Researcher: The target is a DUF4280 domain-containing protein: MDKQFYVVRGADIFCDCGSHSRKLNLPESHGSYVNGKPMMNELDCVPEVNISKFGICNHPSNESGETIYLISMDGQQIQGKPCLPKLLGTSWSKTKTKVKVDGQSALTTESELYCALGGTIKFASNGQQEE

The starting design is a 93-residue minibinder: SPEEELAERKAFRAIKGILQIQNRKQGGWSPSTIERMARLIVRELKRIRRERRLGFPKWAILSPKERTIYVVAEDAEGDTVEVPFKLEEWENQ

Folding the sequences together gives this model.
Amino acid sequence: MDKQFYVVRGADIFCDCGSHSRKLNLPESHGSYVNGKPMMNELDCVPEVNISKFGICNHPSNESGETIYLISMDGQQIQGKPCLPKLLGTSWSKTKTKVKVDGQSALTTESELYCALGGTIKFASNGQQEE
Amino acid sequence: SPEEELAERKAFRAIKGILQIQNRKQGGWSPSTIERMARLIVRELKRIRRERRLGFPKWAILSPKERTIYVVAEDAEGDTVEVPFKLEEWENQ
Repeated sequence: MDKQFYVVRGADIFCDCGSHSRKLNLPESHGSYVNGKPMMNELDCVPEVNISKFGICNHPSNESGETIYLISMDGQQIQGKPCLPKLLGTSWSKTKTKVKVDGQSALTTESELYCALGGTIKFASNGQQEE
Repeated sequence: SPEEELAERKAFRAIKGILQIQNRKQGGWSPSTIERMARLIVRELKRIRRERRLGFPKWAILSPKERTIYVVAEDAEGDTVEVPFKLEEWENQ
């Protein structure tokens, strides 16, 4: 199995309705590793723990919150309604069910997560790249 | 270092811009007050970044309702961290 298929802490995730990608967080390792980096599993989908907000949510149905303003360190400014992710279900989908990380299916670059507003959360990287 | 100095200047510019947005919405700050607030917040951000070993800041976020700025960075493990600065704590210093 290609080691680059598995997701480790710090993988880049994005929502197709979101303005910003984020790193996938893992505060405490599950104890399985790829090249010294901790692997993740299907339950690593808890908002404010594993899943950070994706900045502005551009989905037409987003009526959450009041407008927020973002300025990048290079001076780019955007504004809009914030991403307040409300996830469908309790686990990542499209996981590697034959490989267990702490008893749960391993997270891979093919895995997806779905927001209740209709956004899809996907991987832009596996997290295994040099820090 | 040159990289740290550049990052600090970028953070100052972004935080100042965020404060200018807030001031246009609610008023009450002079240009010198905005400048002072930005300098103080950047100084505290530098201290926090050293203590928590955070990477270079990426975004400044204003929540006008909360009257709070969040500065986004990554920690040494690559996790996303949002560092809050409640404006009421800085506007009278």

Where do they meet?

Modeller: The binder's first strand pairs with the target's backbone at Tyr69, Ile71 and Met73, and its first helix covers those side chains. Its second and third strands reach target loops around Lys23 and Asn25. These structures and all the outcomes are computed predictions, with no measurements behind them.

Researcher: Does changing binder Lys65 to Asp improve binding?

Modeller: No, predicted binding gets worse. This loop lysine rests against target Glu66, whereas Asp finds no steady partner, perhaps because the two acids repel. The binder's Ile18 and Pro64 also leave target Tyr69. The starting design remains the baseline.

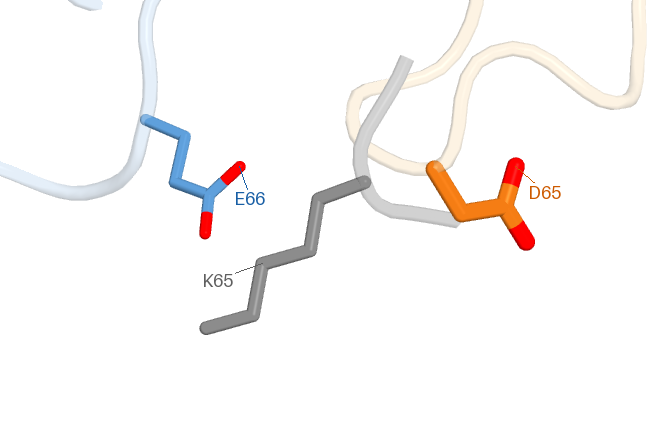
Binder Lys65 to Asp beside target Glu66, with the old side chain gray, the new one orange and target residues blue. Throughout, dashed lines are the polar contacts of just the one model drawn; a bond that most other predictions lack is treated as absent in the text.

Researcher: Would Asp79 to Asn leave the binder binding any differently?

Modeller: Yes, more strongly, by prediction. Both residues, on the third strand, touch target Asn25 and hydrogen-bond to the backbone of target Leu26, but Asn also reaches target Arg9. New hydrogen bonds link binder Glu77 to target Arg9 and binder Thr80 to target Lys23, suggesting that the neutral amide seats this segment better. Asn79 joins the baseline.

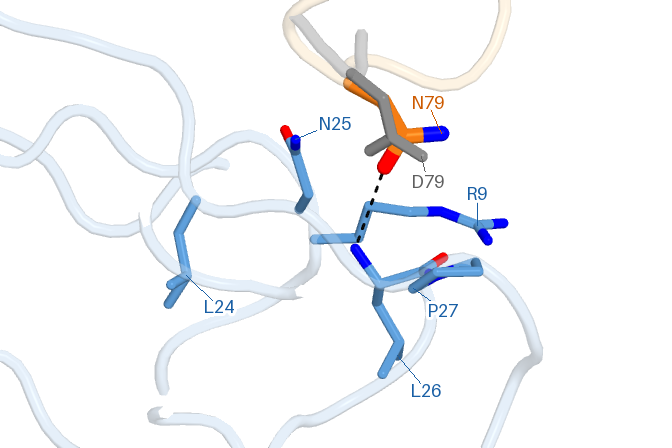
Binder Asp79 to Asn, with target Arg9, Asn25 and Leu26.

Researcher: If we change Ala60 to Ser, does the binder hold on any differently?

Modeller: Yes, its modelled hold weakens. Either residue makes the first strand's backbone hydrogen bond to target Ile71, so the contacts don't explain the drop. Ala stays.

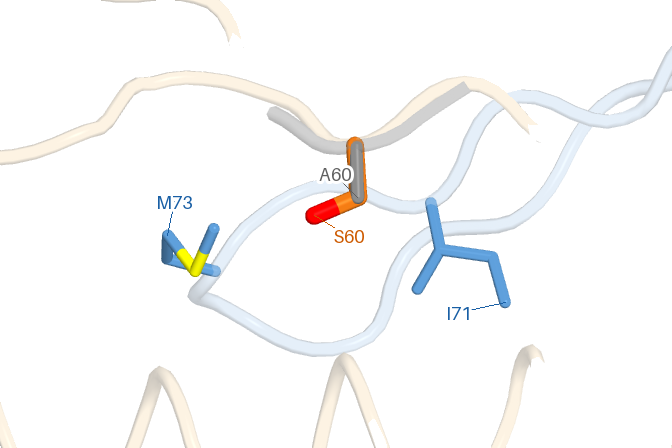
Binder Ala60 to Ser, with target Ile71 and Met73.

Researcher: Is binder Lys10 to Ile likely to hurt the interaction?

Modeller: Yes, it is predicted to hurt. Ile keeps this helix position against target Met73 but cannot form lysine's salt bridge to target Asp74. That may be the cost, although binder Asn79 also loses touch with target Arg9.

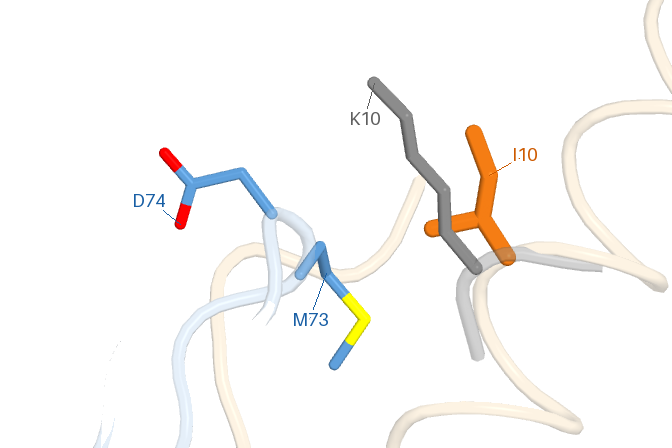
Binder Lys10 to Ile, with target Met73 and Asp74.

Researcher: Would Asn79 to Ser hurt how this binder sticks?

Modeller: Yes, this mutant is expected to stick less well. Ser still touches target Asn25 but seems too short to reach target Arg9 or the Leu26 backbone. The hydrogen bond from binder Glu77 to target Arg9 goes too. The baseline keeps Asn.

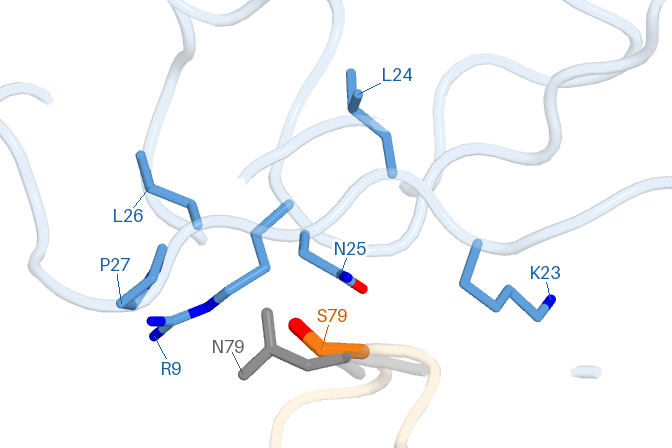
Binder Asn79 to Ser, with target Arg9, Asn25 and Leu26.

Researcher: Does binder Lys10 to His improve binding?

Modeller: No, computed binding is worse. Like Ile, His retains target Met73 and gives up the salt bridge to target Asp74. Being shorter and mostly uncharged, it is probably a poor substitute for lysine beside an acid.

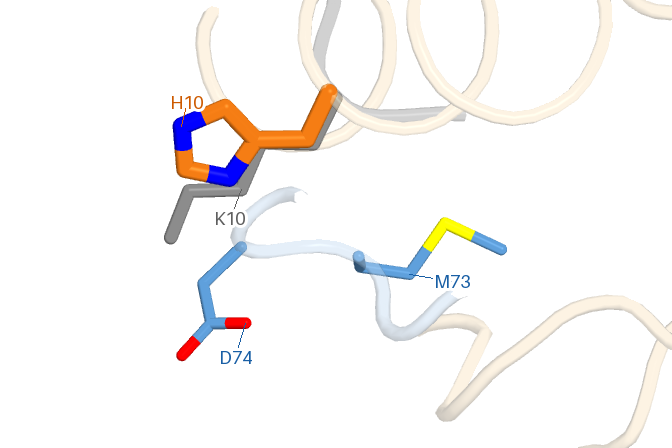
Binder Lys10 to His, with target Met73 and Asp74.

Researcher: Would binder Trp59 to Asp bind any differently from the baseline?

Modeller: Yes, it is predicted to bind more strongly. In the baseline, this first-strand Trp lies against target His20, Arg22, Leu70 and Ser72. Asp keeps the Leu70 contact and forms a salt bridge with that arginine, which binder Val72 now touches as well. A complementary charge appears to be worth more here than a broad aromatic surface. Asp59 is carried forward with Asn79.

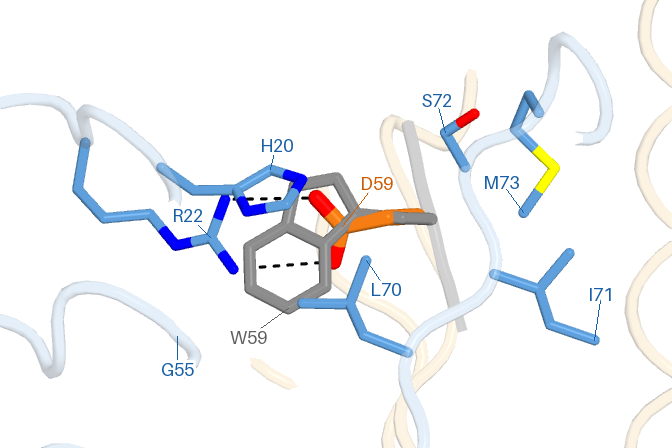
Binder Trp59 to Asp, with target His20, Arg22, Leu70 and Ser72.

Researcher: If we swap in Ile18 to Leu, does the binder's hold change?

Modeller: Not really; the prediction is about the same. On the first helix, Ile touches target Ile71, and Leu touches both that and target Tyr69. The added contact brings no clear benefit, so Ile stays.

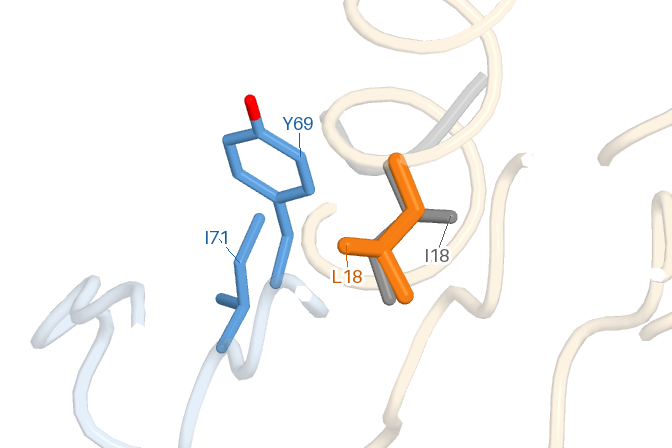
Binder Ile18 to Leu, with target Tyr69 and Ile71.

Researcher: Is binder Pro64 to His likely to harm the interaction?

Modeller: No, the modelled interaction stays about level. The loop proline leans on target Tyr69, while His only grazes target Glu66, so proline's contact seems dispensable. The baseline is unchanged.

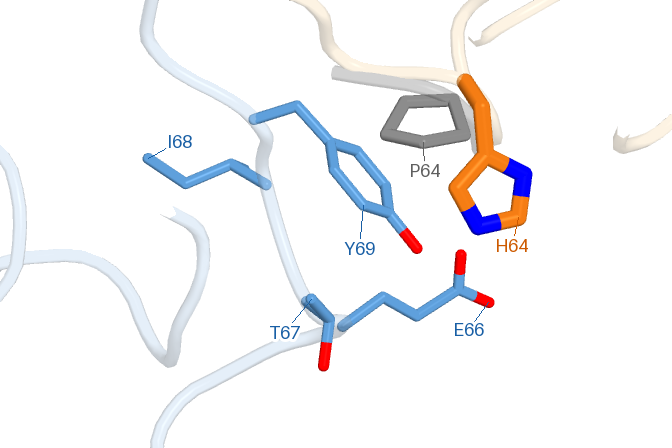
Binder Pro64 to His, with target Glu66 and Tyr69.

Researcher: Would Thr80 to Tyr hurt how the binder sticks?

Modeller: Yes, it's predicted to hurt badly. On the third strand, Thr hydrogen-bonds to the backbone of target Lys23. Tyr loses that bond while keeping the contacts with target Asn25 and Ser52. It also meets target Arg22, which parts from binder Val72. Its hydroxyl probably sits too far out to replace threonine's.

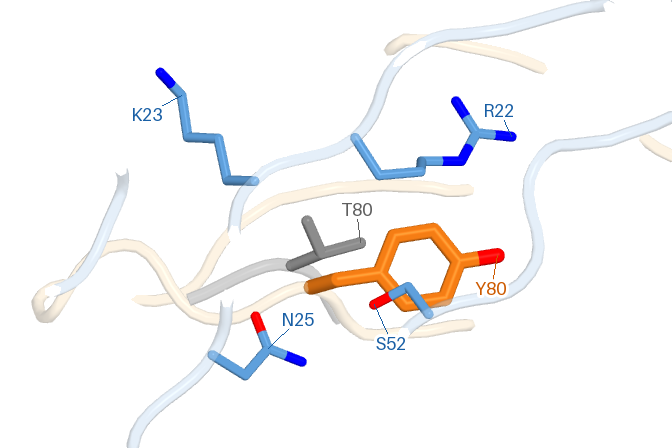
Binder Thr80 to Tyr, with target Arg22, Lys23, Asn25 and Ser52.

Researcher: Does binder Ala11 to Val improve binding?

Modeller: No, it's roughly neutral in the prediction, and Ala stays. Both helix residues touch target Met73. The salt bridge between binder Lys10 and target Asp74 disappears without an evident penalty, so that bridge may not fully explain the preference for lysine.

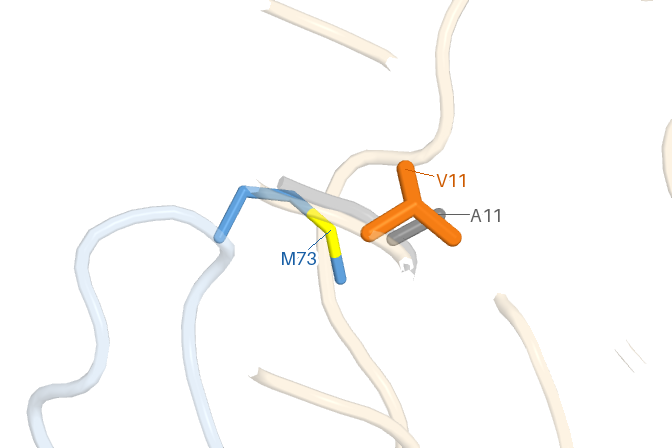
Binder Ala11 to Val, with target Met73.

Researcher: Would Lys58 to Arg leave the binder binding any differently?

Modeller: Yes, more weakly, as modelled. The charge remains, as does the first strand's backbone bond to target Met73. Elsewhere, binder Ala14 loses target Ile71, while contacts form with target Ile68 and Gln77. These shifts offer no clear explanation.

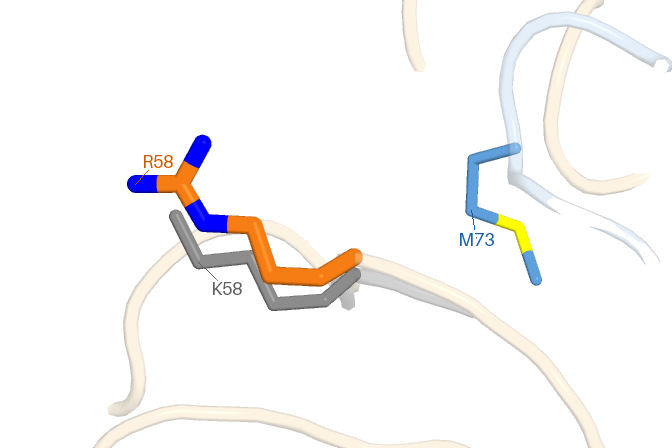
Binder Lys58 to Arg, with target Met73.

Researcher: If we change Ile18 to Trp, does the binder hold on any differently?

Modeller: Yes, its predicted hold is far weaker. Trp still touches target Ile71, but binder Ala14 no longer does, and binder Lys10 loses both target Met73 and Asp74. The bulky ring plausibly props the helix away from the target.

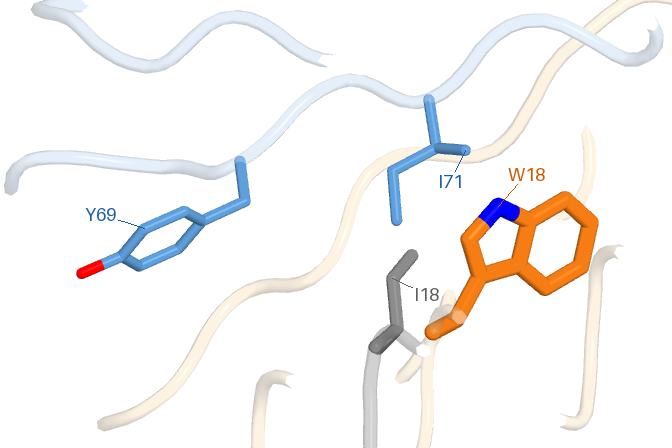
Binder Ile18 to Trp, with target Tyr69 and Ile71.

Researcher: Is binder Ile61 to Ala likely to hurt the interaction?

Modeller: No, it is expected to stay much the same. This first-strand Ile contacts target Ile68 and Leu70. Ala reaches only the latter, which binder Asp59 stops touching. Bulk seems unnecessary here, though the baseline keeps Ile.

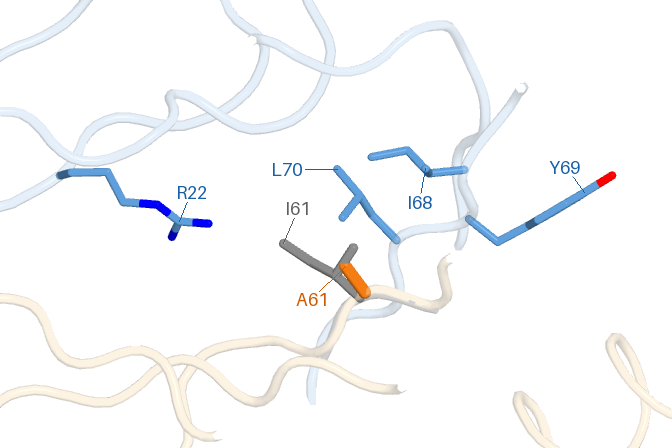
Binder Ile61 to Ala, with target Ile68 and Leu70.

Researcher: Would Thr80 to Leu hurt how the binder sticks?

Modeller: Yes, the predicted loss is large. Leu lies against target Arg22 and Lys23 and keeps its backbone bond to target Asn25, but has no hydroxyl for the Lys23 backbone. Binder Val72 again loses target Arg22. Together with Tyr, this suggests that the position needs a small hydrogen-bonding side chain.

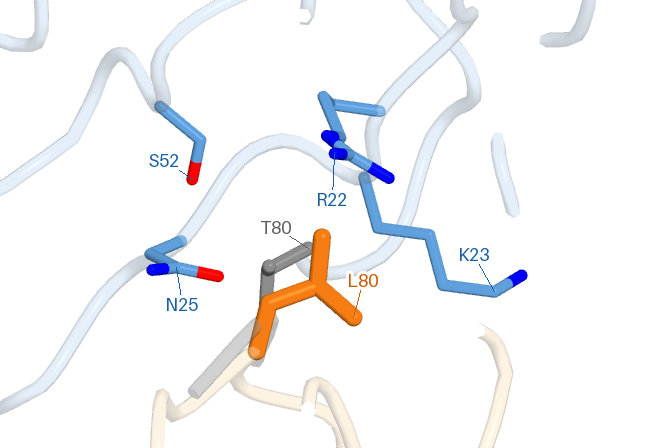
Binder Thr80 to Leu, with target Arg22, Lys23 and Asn25.

Researcher: Does binder Ile61 to Arg improve binding?

Modeller: No, computed binding is about equal. Arg keeps target Leu70, loses target Ile68 and brings a like charge near target Lys53. With Ala tolerated too, the position looks permissive. Ile stays.

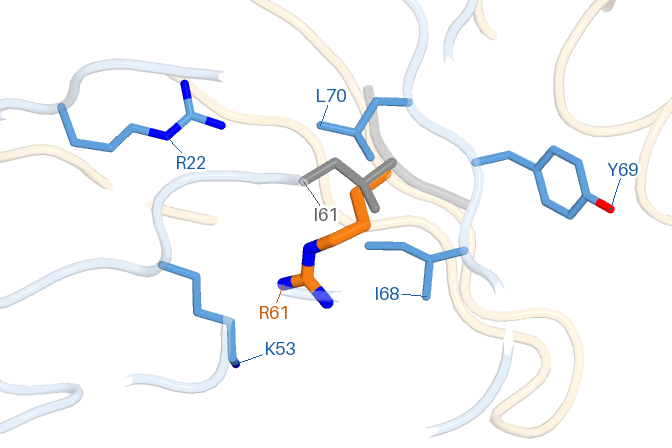
Binder Ile61 to Arg, with target Lys53, Ile68 and Leu70.

Researcher: Would binder Ile18 to Gln bind any differently from the baseline?

Modeller: No, essentially no differently in the model. Gln retains target Ile71 and adds a hydrogen bond to the backbone of target Tyr69, while binder Val72 loses target Arg22. The new bond may only repay the cost of taking the amide out of water. Ile remains.

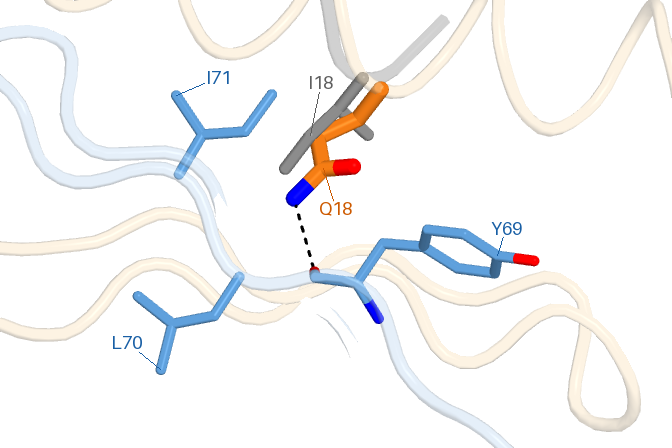
Binder Ile18 to Gln, with target Tyr69 and Ile71.

Researcher: If we change the binder's own Glu74 to Asp, does it hold on any differently?

Modeller: Yes, it is predicted to hold on better. Either acid, on the second strand, touches target Lys23. With Asp, binder Gly78 gains a backbone hydrogen bond to target Gly10, binder Ile18 regains target Tyr69, and binder Thr80 trades target Ser52 for Arg22. The shorter side chain may let the neighbouring strand settle closer. Asp74 enters the baseline.

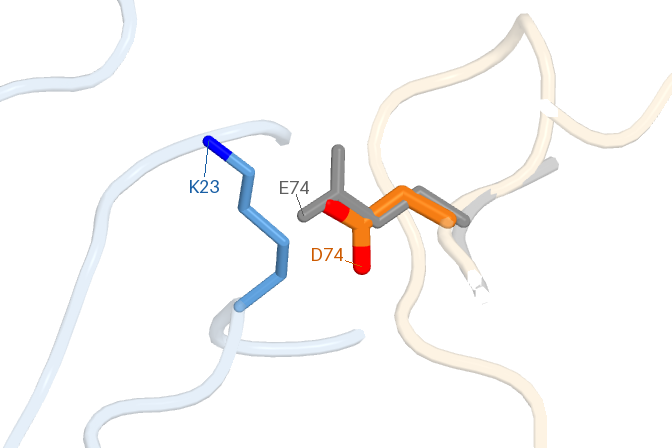
Binder Glu74 to Asp, with target Lys23.

Researcher: Which design comes out best overall?

Modeller: The one combining Asp79 to Asn, Trp59 to Asp and Glu74 to Asp. It is predicted to bind far better than the start, with a confidently modelled interface: SPEEELAERKAFRAIKGILQIQNRKQGGWSPSTIERMARLIVRELKRIRRERRLGFPKDAILSPKERTIYVVADDAEGNTVEVPFKLEEWENQ

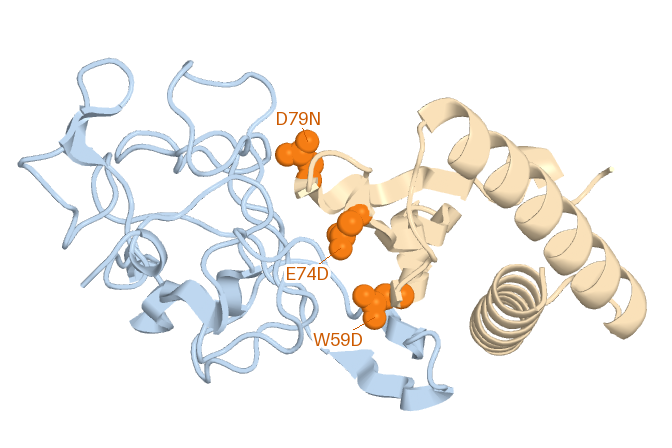
The final complex, with the target pale blue, the binder pale orange and side chains that differ from the start as orange spheres.

Researcher: So what does this target want from a binder?

Modeller: The predictions favor a strand whose positions 58, 60 and 62 pair with the target backbone at Met73, Ile71 and Tyr69, with a helix lying closely over those side chains. On that helix, they favor Lys at 10 and a medium-sized residue at 18, where Ile, Leu and Gln fare alike.

Against the target's loops, they favor compact polar side chains: Asp at binder 59 for target Arg22 and His20, Asp at binder 74 beside target Lys23, and Asn79 and Thr80 to hydrogen-bond with the target backbone at Leu26 and Lys23. Binder positions 11, 61 and 64 tolerate the changes tried.

They most disfavor Trp at binder 18 and Tyr or Leu at 80. They also disfavor Ile or His at 10, Asp at 65 near target Glu66, Ser at 79, and even the mild-looking Arg at 58 and Ser at 60.